Interface mutations in a minibinder against a Bacillales acetyltransferase

The surface that the binder covered on its target, an acetyltransferase from Bacillales, combined a cluster of aromatic side chains with a run of glutamate-rich loops. The binder, a helical protein of 63 residues, met it with the end of helix 1, the following loop, and helices 2 and 4. All structures and binding outcomes described here were computed, and none came from an assay.

Target sequence: MNNLFTIDCGDILLREFRIEDADAIYELTSQPEVYFFLPDWRSTKEQRLNWVTNYEIPDNKKFLLAVPNISGANYLKLGIILKETGEFIGFCNTGIKEELSEPNREVVYAISKQYSSRGYTTKAVKGLIKYLFENTEVELLNTVVLPHNLGSNKVIQKCGFRINGEIEIEDQTHYHYTLNKEDWKGKNNH

Starting binder sequence: MTEVERVKLMNTDSVYKTLRAEIKKMGSKEEAIAFLQQVEKEASDVERVARAARKLIKRVEKQ

In silico complex, binder last:
């Protein structure tokens, strides 16, 4: 078996990217429902293979080696894997949102249209939240979401984030959502 | 290969990290902003690079 990092989220798991995922990531990020909101993820096949192989896999390893002190780490990018089929159905990542004042640890997520509105993204994001709060020094998580991205807004609200204002990014107003560790602990201790 | 040509091959996250490291070597906000404006101009054909430069300009202006 691979020694890839995973987070068990019930009927899905979160898993490090592999070289073999490049085509699935390319197909996912070629969906209008994904690239409309995440244009930097759009790519050619050749770009995607290069980025997965030479940047994202190594950066995932660097992040994991840095745990529990991830203040100097960039990203952990995980695939959302449907356990029943092994299918790569989305991604669920943590990174740094440079447009926000520190602490600016971010979560970012996307799901294939085929699998949207089934609770998978919510389970994925909750699994990543739990991992970060329990295994790292992170005390605050952030997400920025365009108001008209209804699916993303619903997901992040179900994960217990609260609106903490608005922010302009690239001349568009985004909702700024936050979740602090103490509020998360209060919800999950009961 | 120039610095701009090099970053055009990177994913967005690595572009931002690389540009941030470069401006830390610079002695002033004005030098950093001028460099980032040149990157934005030279990378006008690669939106993820131009966007990363714009984001970093805004961060520098706020410091």
């Amino acid at each position: 078996m691979n020694n890839l990092f995973t987070i068990d989220c019930g009927d899905i798991l979160l898993r490090e990217f592999r070289i073999e995922d490049a085509d699935a990531i390319y197909e996912l990020t070629s969906q209008p429902e994904v690239y409309f909101f995440l244009p930097d993820w759009r790519s050619t096949k050749e770009q995607r293979l290069n980025w997965v192989t030479n940047y994202e896999i190594p950066d995932n390893k660097k992040f994991l080696l840095a745990v529990p002190n991830i203040s100097g780490a960039n990203y952990l990018k995980l695939g959302i894997i449907l356990k029943e089929t092994g299918e790569f159905i989305g991604f669920c990542n943590t990174g740094i949102k440079e447009e926000l004042s520190e602490p600016n640890r971010e979560v970012v997520y996307a799901i294939s249209k085929q699998y949207s509105s089934r609770g998978y993204t919510t389970k994925a994001v909750k699994g990543l939240i739990k991992y970060l709060f329990e295994n790292t020094e992170v005390e605050l998580l952030n997400t920025v979401v365009l108001p008209h991205n209804l699916g993303s807004n619903k997901v992040i609200q179900k994960c217990g984030f609260r609106i903490n204002g608005e922010i302009e990014i690239e001349d568009q107003t985004h909702y700024h959502y936050t979740l602090n560790k103490e509020d998360w602990k209060g919800k999950n201790n009961h | 290969m120039t610095e701009v040509e090099r970053v055009k091959l990177m994913n967005t996250d690595s572009v931002y990290k690389t540009l941030r490291a470069e401006i830390k070597k610079m002695g002033s906000k004005e030098e950093a902003i001028a460099f980032l404006q040149q990157v934005e101009k030279e990378a006008s054909d690669v939106e993820r690079v131009a966007r990363a430069a714009r984001k970093l300009i805004k961060r520098v202006e706020k410091q």

Each mutant was made from, and compared with, the parent sequence, meaning the best design up to that point. Mutations were chosen by a script and were always in the binder.

Met10→Ile altered a loop residue that rested against target Tyr55. It left the predicted hold on the target far looser than that of the parent sequence. No reliable bound arrangement emerged, so new contacts could not be assessed. Isoleucine branches next to the backbone and may have fitted poorly where flexible methionine had lain.

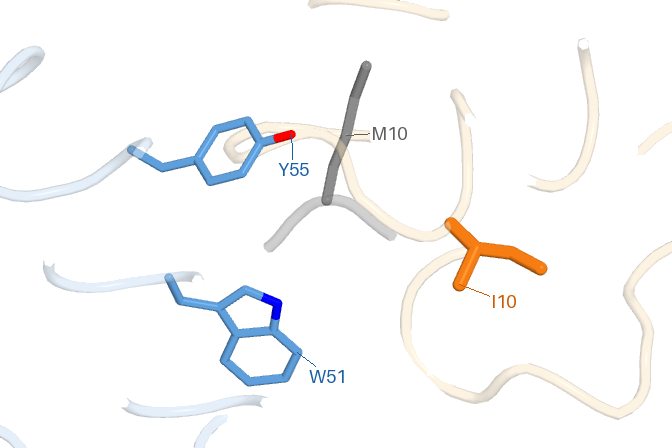
Met10→Ile overlaid on the parent pose near target Trp51 and Tyr55, with the old side chain gray, the new one orange and target residues blue. Here and below, any dashes link polar atoms that lie close in one sampled model; the text goes by what most predictions agree on, which may be fewer bonds.

Arg59→Lys, in helix 4, replaced an arginine that formed salt bridges with target Glu98 and Glu102 and a hydrogen bond to the Glu98 backbone. The resulting complex was predicted to be far looser than with the parent sequence. The binder could not be placed with confidence. Since lysine kept the positive charge, charge alone did not explain the loss.

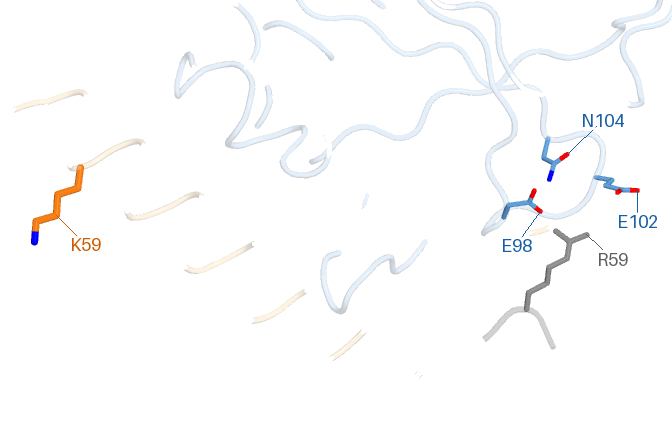
Arg59→Lys overlaid on the parent pose, with target Glu98, Glu102 and Asn104.

Asp13→Ser, Tyr16→Phe and Arg51→Asn came together. In helix 2, Asp13 had touched target Tyr75 and paired with Lys77, while Tyr16 lay against target Glu98. In helix 4, Arg51 had paired with target Asp40 and touched Glu170. The computed effect was a much looser hold, with no dependable pose. Removing the salt-bridging side chains was a plausible cause, although no single mutation could be blamed.

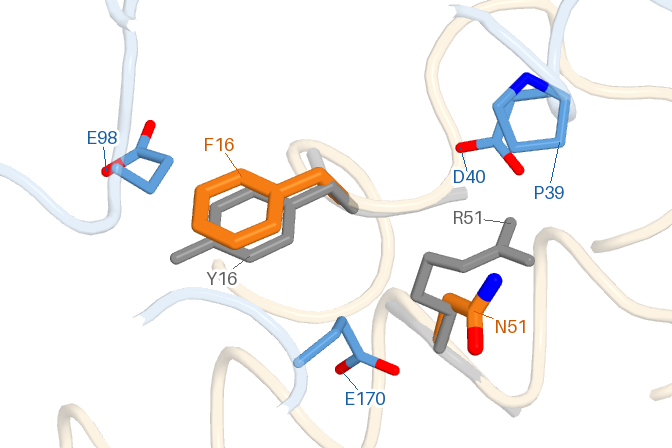
Arg51→Asn and Tyr16→Phe overlaid on the parent pose, with target Asp40, Glu98 and Glu170.

Arg59→Glu reversed the charge facing target Glu98 and Glu102. On balance, predicted binding was about the same, and the parent sequence was kept. Glu59 only grazed target Glu98. The arginine's salt bridges therefore seemed dispensable, and the contacts did not explain why glutamate was tolerated when lysine was not.

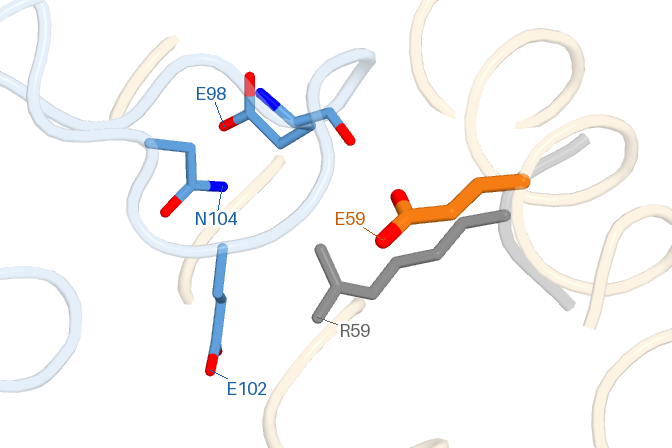
Arg59→Glu beside target Glu98, Glu102 and Asn104.

Asp13→Val, Glu47→Gln and Arg59→His changed, respectively, the partner of target Lys77, a helix 4 residue near the like charge of target Glu170, and the partner of target Glu98 and Glu102. They left the modelled hold far looser, and the binder's position was uncertain. Any relief of repulsion at position 47 was apparently outweighed by the other changes.

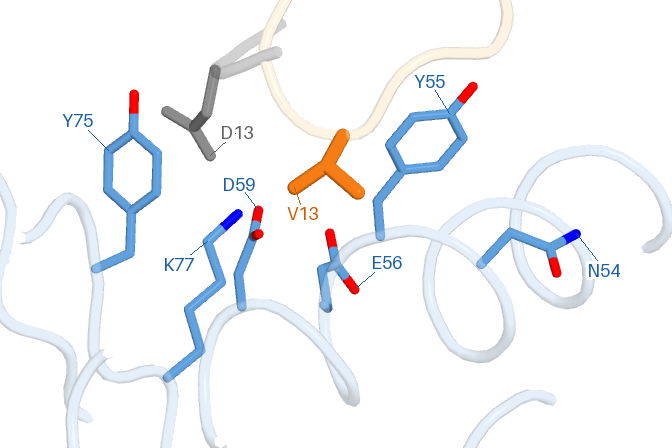
Asp13→Val overlaid on the parent pose, with target residues including Tyr55, Tyr75 and Lys77.

Met10→Leu put another hydrophobic residue in place of the methionine on target Tyr55. This complex was expected to be much looser than the parent's. Leu10 still touched Tyr55, but binder Leu9 lost its backbone hydrogen bond to target Asn50, and binder Arg54 its salt bridge to target Glu170. Together with the isoleucine result, this suggested that the loop sat best with an unbranched side chain here.

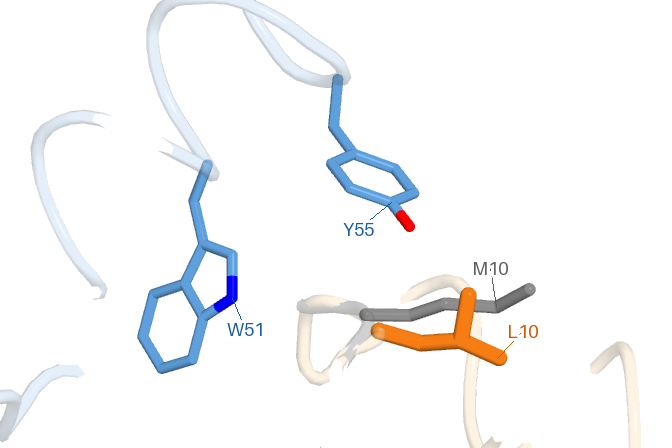
Met10→Leu beside target Trp51 and Tyr55.

Lys17→Ile, in helix 2, removed a positive charge that lay close to target Lys62. The predicted effect was a tighter hold, and this mutant became the parent sequence. Ile17 settled against target Asn74 and Tyr75, although the salt bridge from binder Arg54 to target Glu170 was lost. Trading charge repulsion for nonpolar contact with an aromatic ring probably accounted for the gain.

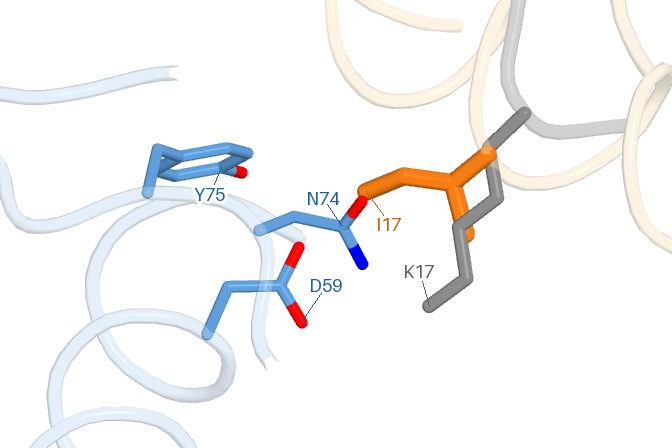
Lys17→Ile beside target Asp59, Asn74 and Tyr75.

Asn11→Ile, Tyr16→Arg and Lys55→Arg were combined. In the loop, Asn11 had touched target Trp51 and hydrogen-bonded to Glu56. Tyr16 had rested on target Glu98, and Lys55, in helix 4, had paired with target Glu99 and Glu170. The net prediction was far poorer binding, without a trustworthy pose. Isoleucine cannot make the asparagine's side-chain hydrogen bond, which may have contributed, but the arginines could also have been responsible.

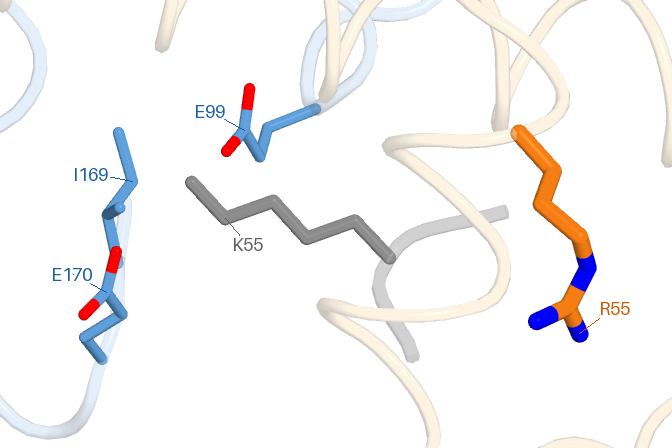
Lys55→Arg overlaid on the parent pose, with target Glu99, Ile169 and Glu170.

Leu9→Tyr, Asp13→Asn and Ser14→Asn lay around the aromatic cluster. Leu9, in helix 1, had made backbone hydrogen bonds to target Asn50 and Trp51, Asp13 had paired with target Lys77, and Ser14 had touched target Tyr55. The mutations left the computed hold much looser. Tyr9 kept the backbone bonds, Asn13 hydrogen-bonded to target Lys77, and Asn14 added hydrogen bonds to target Asp59 and Tyr75. However, binder Thr12 lost its hydrogen bond to target Asp40, and binder Arg59 its bond to the backbone of target Leu100. The new bonds apparently did not make up for these losses and the missing salt bridge.

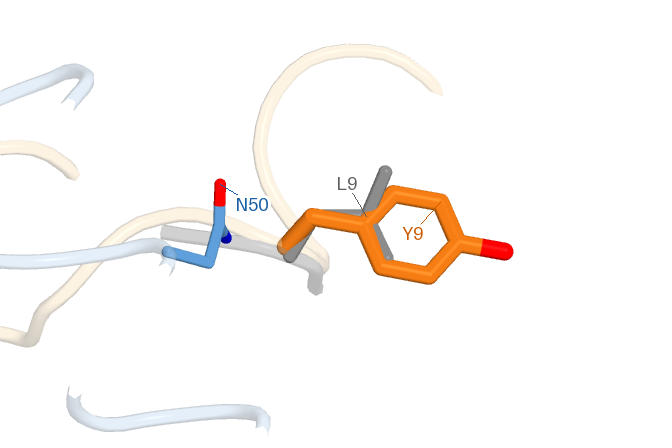
Leu9→Tyr beside target Asn50.

Lys55→Asn shortened and neutralized the side chain that paired with target Glu99 and Glu170. The complex was predicted to be tighter than with the parent sequence, and the mutation was carried forward. Asn55 lay against target Glu99 and hydrogen-bonded to it, while binder Arg20 stopped packing against target Glu98. Exposed salt bridges often yield little net energy, so a compact polar residue may have suited this spot better than a long, mobile one.

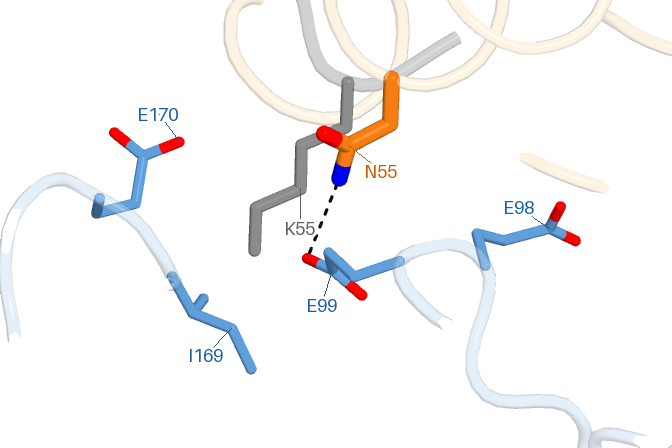
Lys55→Asn beside target Glu98, Glu99, Ile169 and Glu170.

Arg54→Tyr replaced a helix 4 arginine that, in this parent, again formed a salt bridge with target Glu170. The modelled hold was neither clearly tighter nor looser, and the mutation was not kept. Tyr54 made no lasting target contact, while binder Ile17 and Arg20 gained contacts with target Asn74. The salt bridge was probably worth little, or those gains offset it.

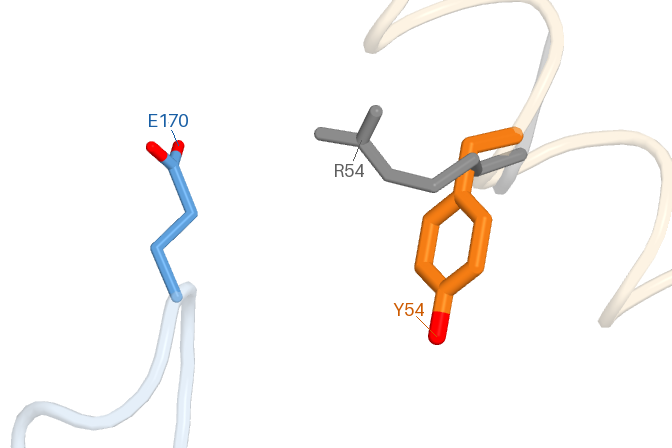
Arg54→Tyr beside target Glu170.

Tyr16→Lys, Arg51→Pro and Arg59→Pro were tried as a set. Tyr16 had touched target Glu98, Arg51 had paired with target Asp40, and Arg59 had engaged target Glu98 and the Leu100 backbone. Overall, predicted binding was far poorer. Lys16 formed salt bridges with target Glu98 and Glu99 but approached the like charge of Lys97. The prolines hardly reached the target, and binder Thr12 lost its hydrogen bond to target Asp40. Proline lacks a backbone amide hydrogen, so disruption of helix 4 was one likely factor.

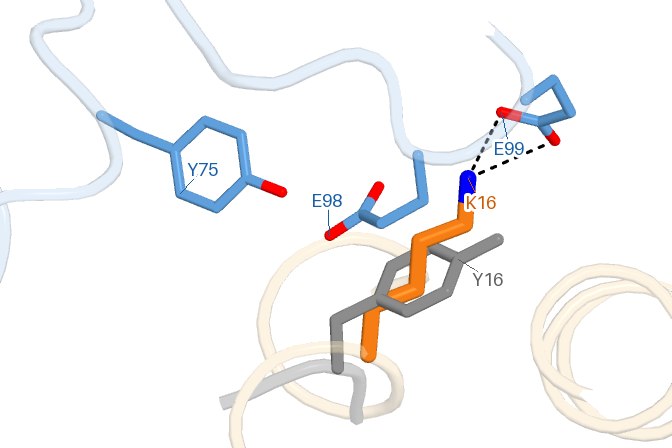
Tyr16→Lys beside target Tyr75, Glu98 and Glu99.

Tyr16→Leu, Ile17→Arg and Asn55→Lys changed residues that touched target Glu98, Tyr75 and Glu99, respectively. They left the predicted hold about as it was, and the parent sequence stayed. Leu16 still lay on target Glu98. Arg17 paired with target Asp59 and Lys55 with target Glu99, but they sat near target Lys62 and Lys97, respectively. Binder Arg20, Arg48 and Leu56 gained packing contacts. Gains and losses may have cancelled, so the individual mutations were not necessarily neutral.

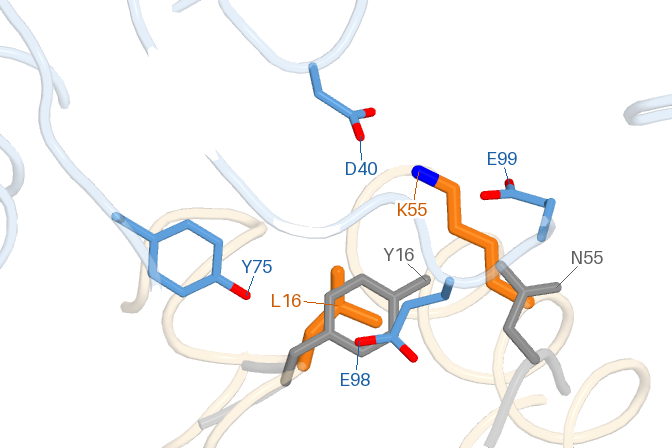
Asn55→Lys and Tyr16→Leu with target Asp40, Tyr75, Glu98 and Glu99.

Glu3→Leu, Lys24→Ala and Asn55→Thr made up the next mutant. Glu3 in helix 1 and Lys24 in helix 2 had no persistent target contacts, whereas Asn55 hydrogen-bonded to target Glu99. The complex was expected to be tighter, and this mutant became the parent sequence. Thr55 rested against target Glu98 and Glu99, and binder Arg20 and Arg59 gained packing against Glu98. Leu3 and Ala24 stayed out of steady contact. A closer fit to the acidic loop was a plausible reason, but leucine and alanine also favor helices, and the contributions could not be separated.

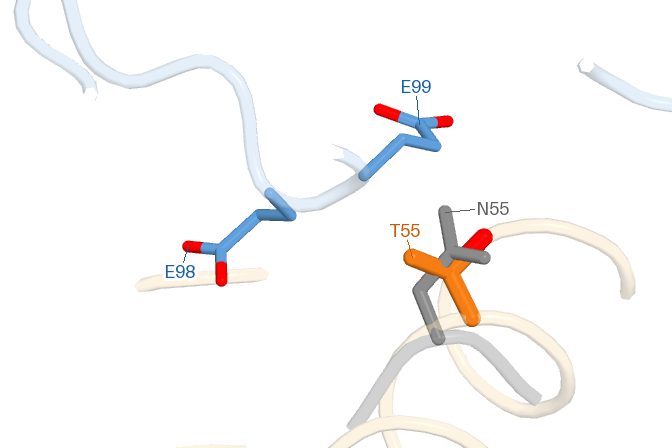
Asn55→Thr beside target Glu98 and Glu99.

Asn11→Ala, Asp13→Phe and Ile17→Lys replaced the residues that hydrogen-bonded to target Glu56, paired with target Lys77 and leaned on target Tyr75, respectively. The computed effect was a far looser hold. Ala11 touched target Trp51 and Tyr55, and Phe13 touched target Tyr75 and Lys77, but the polar bonds were gone. Lys17 again lay near target Lys62, and binder Thr12 lost contact with target Asp40. Missing polar partners and renewed repulsion could both have contributed.

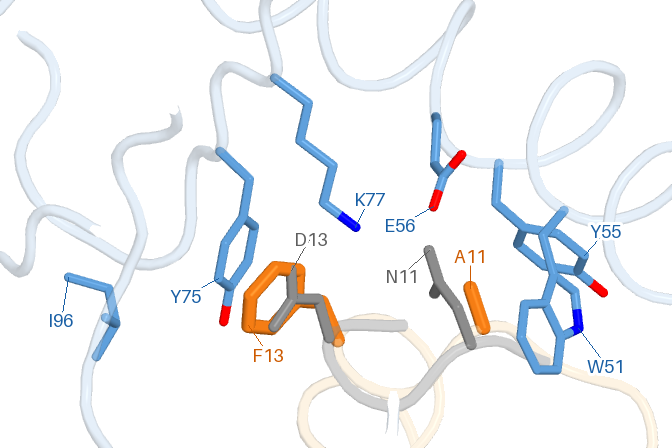
Asn11→Ala and Asp13→Phe with target Trp51, Tyr55, Glu56, Tyr75 and Lys77.

Leu9→Met changed the residue with backbone hydrogen bonds to target Asn50 and Trp51. In sum, predicted binding was essentially unaffected, and leucine was retained. Met9 made the same bonds, presumably because they did not involve its side chain.

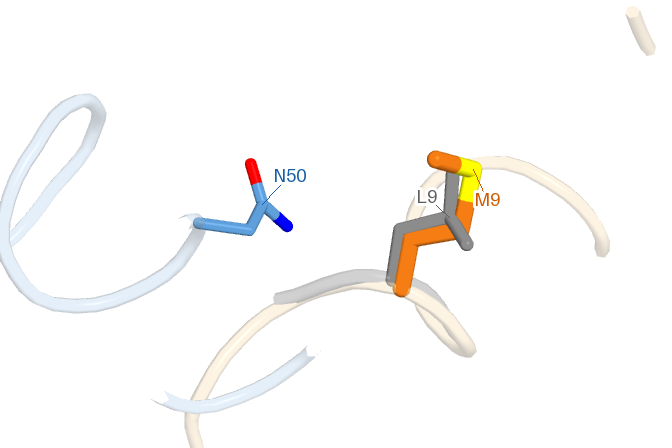
Leu9→Met beside target Asn50.

Thr12→His, at the start of helix 2, replaced a residue that touched and hydrogen-bonded to target Asp40. It left the modelled hold much as it was, and was not carried forward. His12 lost the hydrogen bond but lay against target Asp40 and Trp41, and binder Arg48 also gained contact with Asp40. The added packing may have compensated.

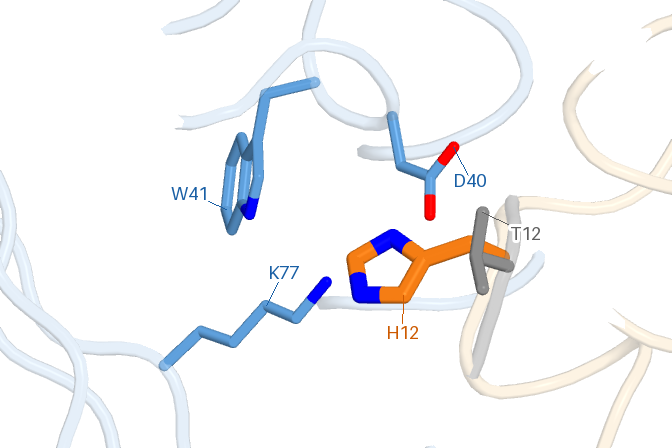
Thr12→His beside target Asp40, Trp41 and Lys77.

The best design overall carried Glu3→Leu, Lys17→Ile, Lys24→Ala and Lys55→Thr, the threonine arriving by way of asparagine. It was predicted to bind far better than the starting sequence, and its interface was modelled with confidence.

Final binder sequence: MTLVERVKLMNTDSVYITLRAEIAKMGSKEEAIAFLQQVEKEASDVERVARAARTLIKRVEKQ

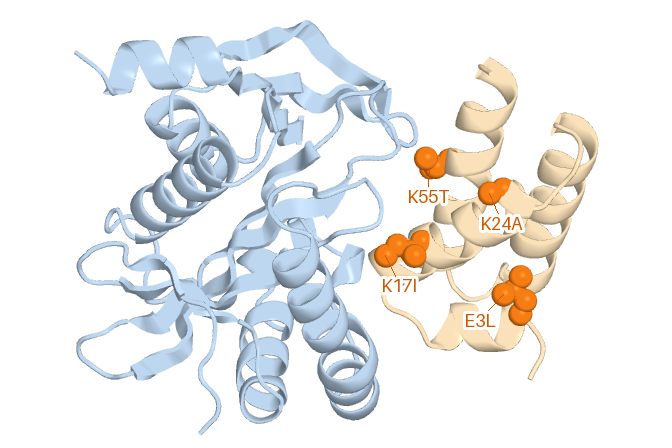
The whole final complex, with the target pale blue, the binder pale orange and side chains that differ from the start as orange spheres.

At the target's aromatic cluster, the predictions favored backbone hydrogen bonds from binder position 9 to target Asn50 and Trp51, a flexible Met10 on target Tyr55, and a nonpolar Ile17 on target Tyr75. The best design also kept Ser14 against target Tyr55, Asn11 bonded to target Glu56, and Asp13 paired with target Lys77. Every mutant that changed these residues fared far worse, although none was changed alone. Methionine was tolerated at binder position 9 and histidine at 12.

On the acidic side, the predictions favored a small, uncharged polar residue, threonine or asparagine, at binder position 55 beside target Glu99. Binder Tyr16, Arg20 and Arg59 surrounded target Glu98, and binder Arg51 paired with target Asp40. Positive charge was not needed everywhere, since the salt bridges at binder positions 54 and 59 could each be given up. The predictions argued against isoleucine or leucine at binder position 10 and lysine at 17 or 59, and, less directly, against prolines in helix 4.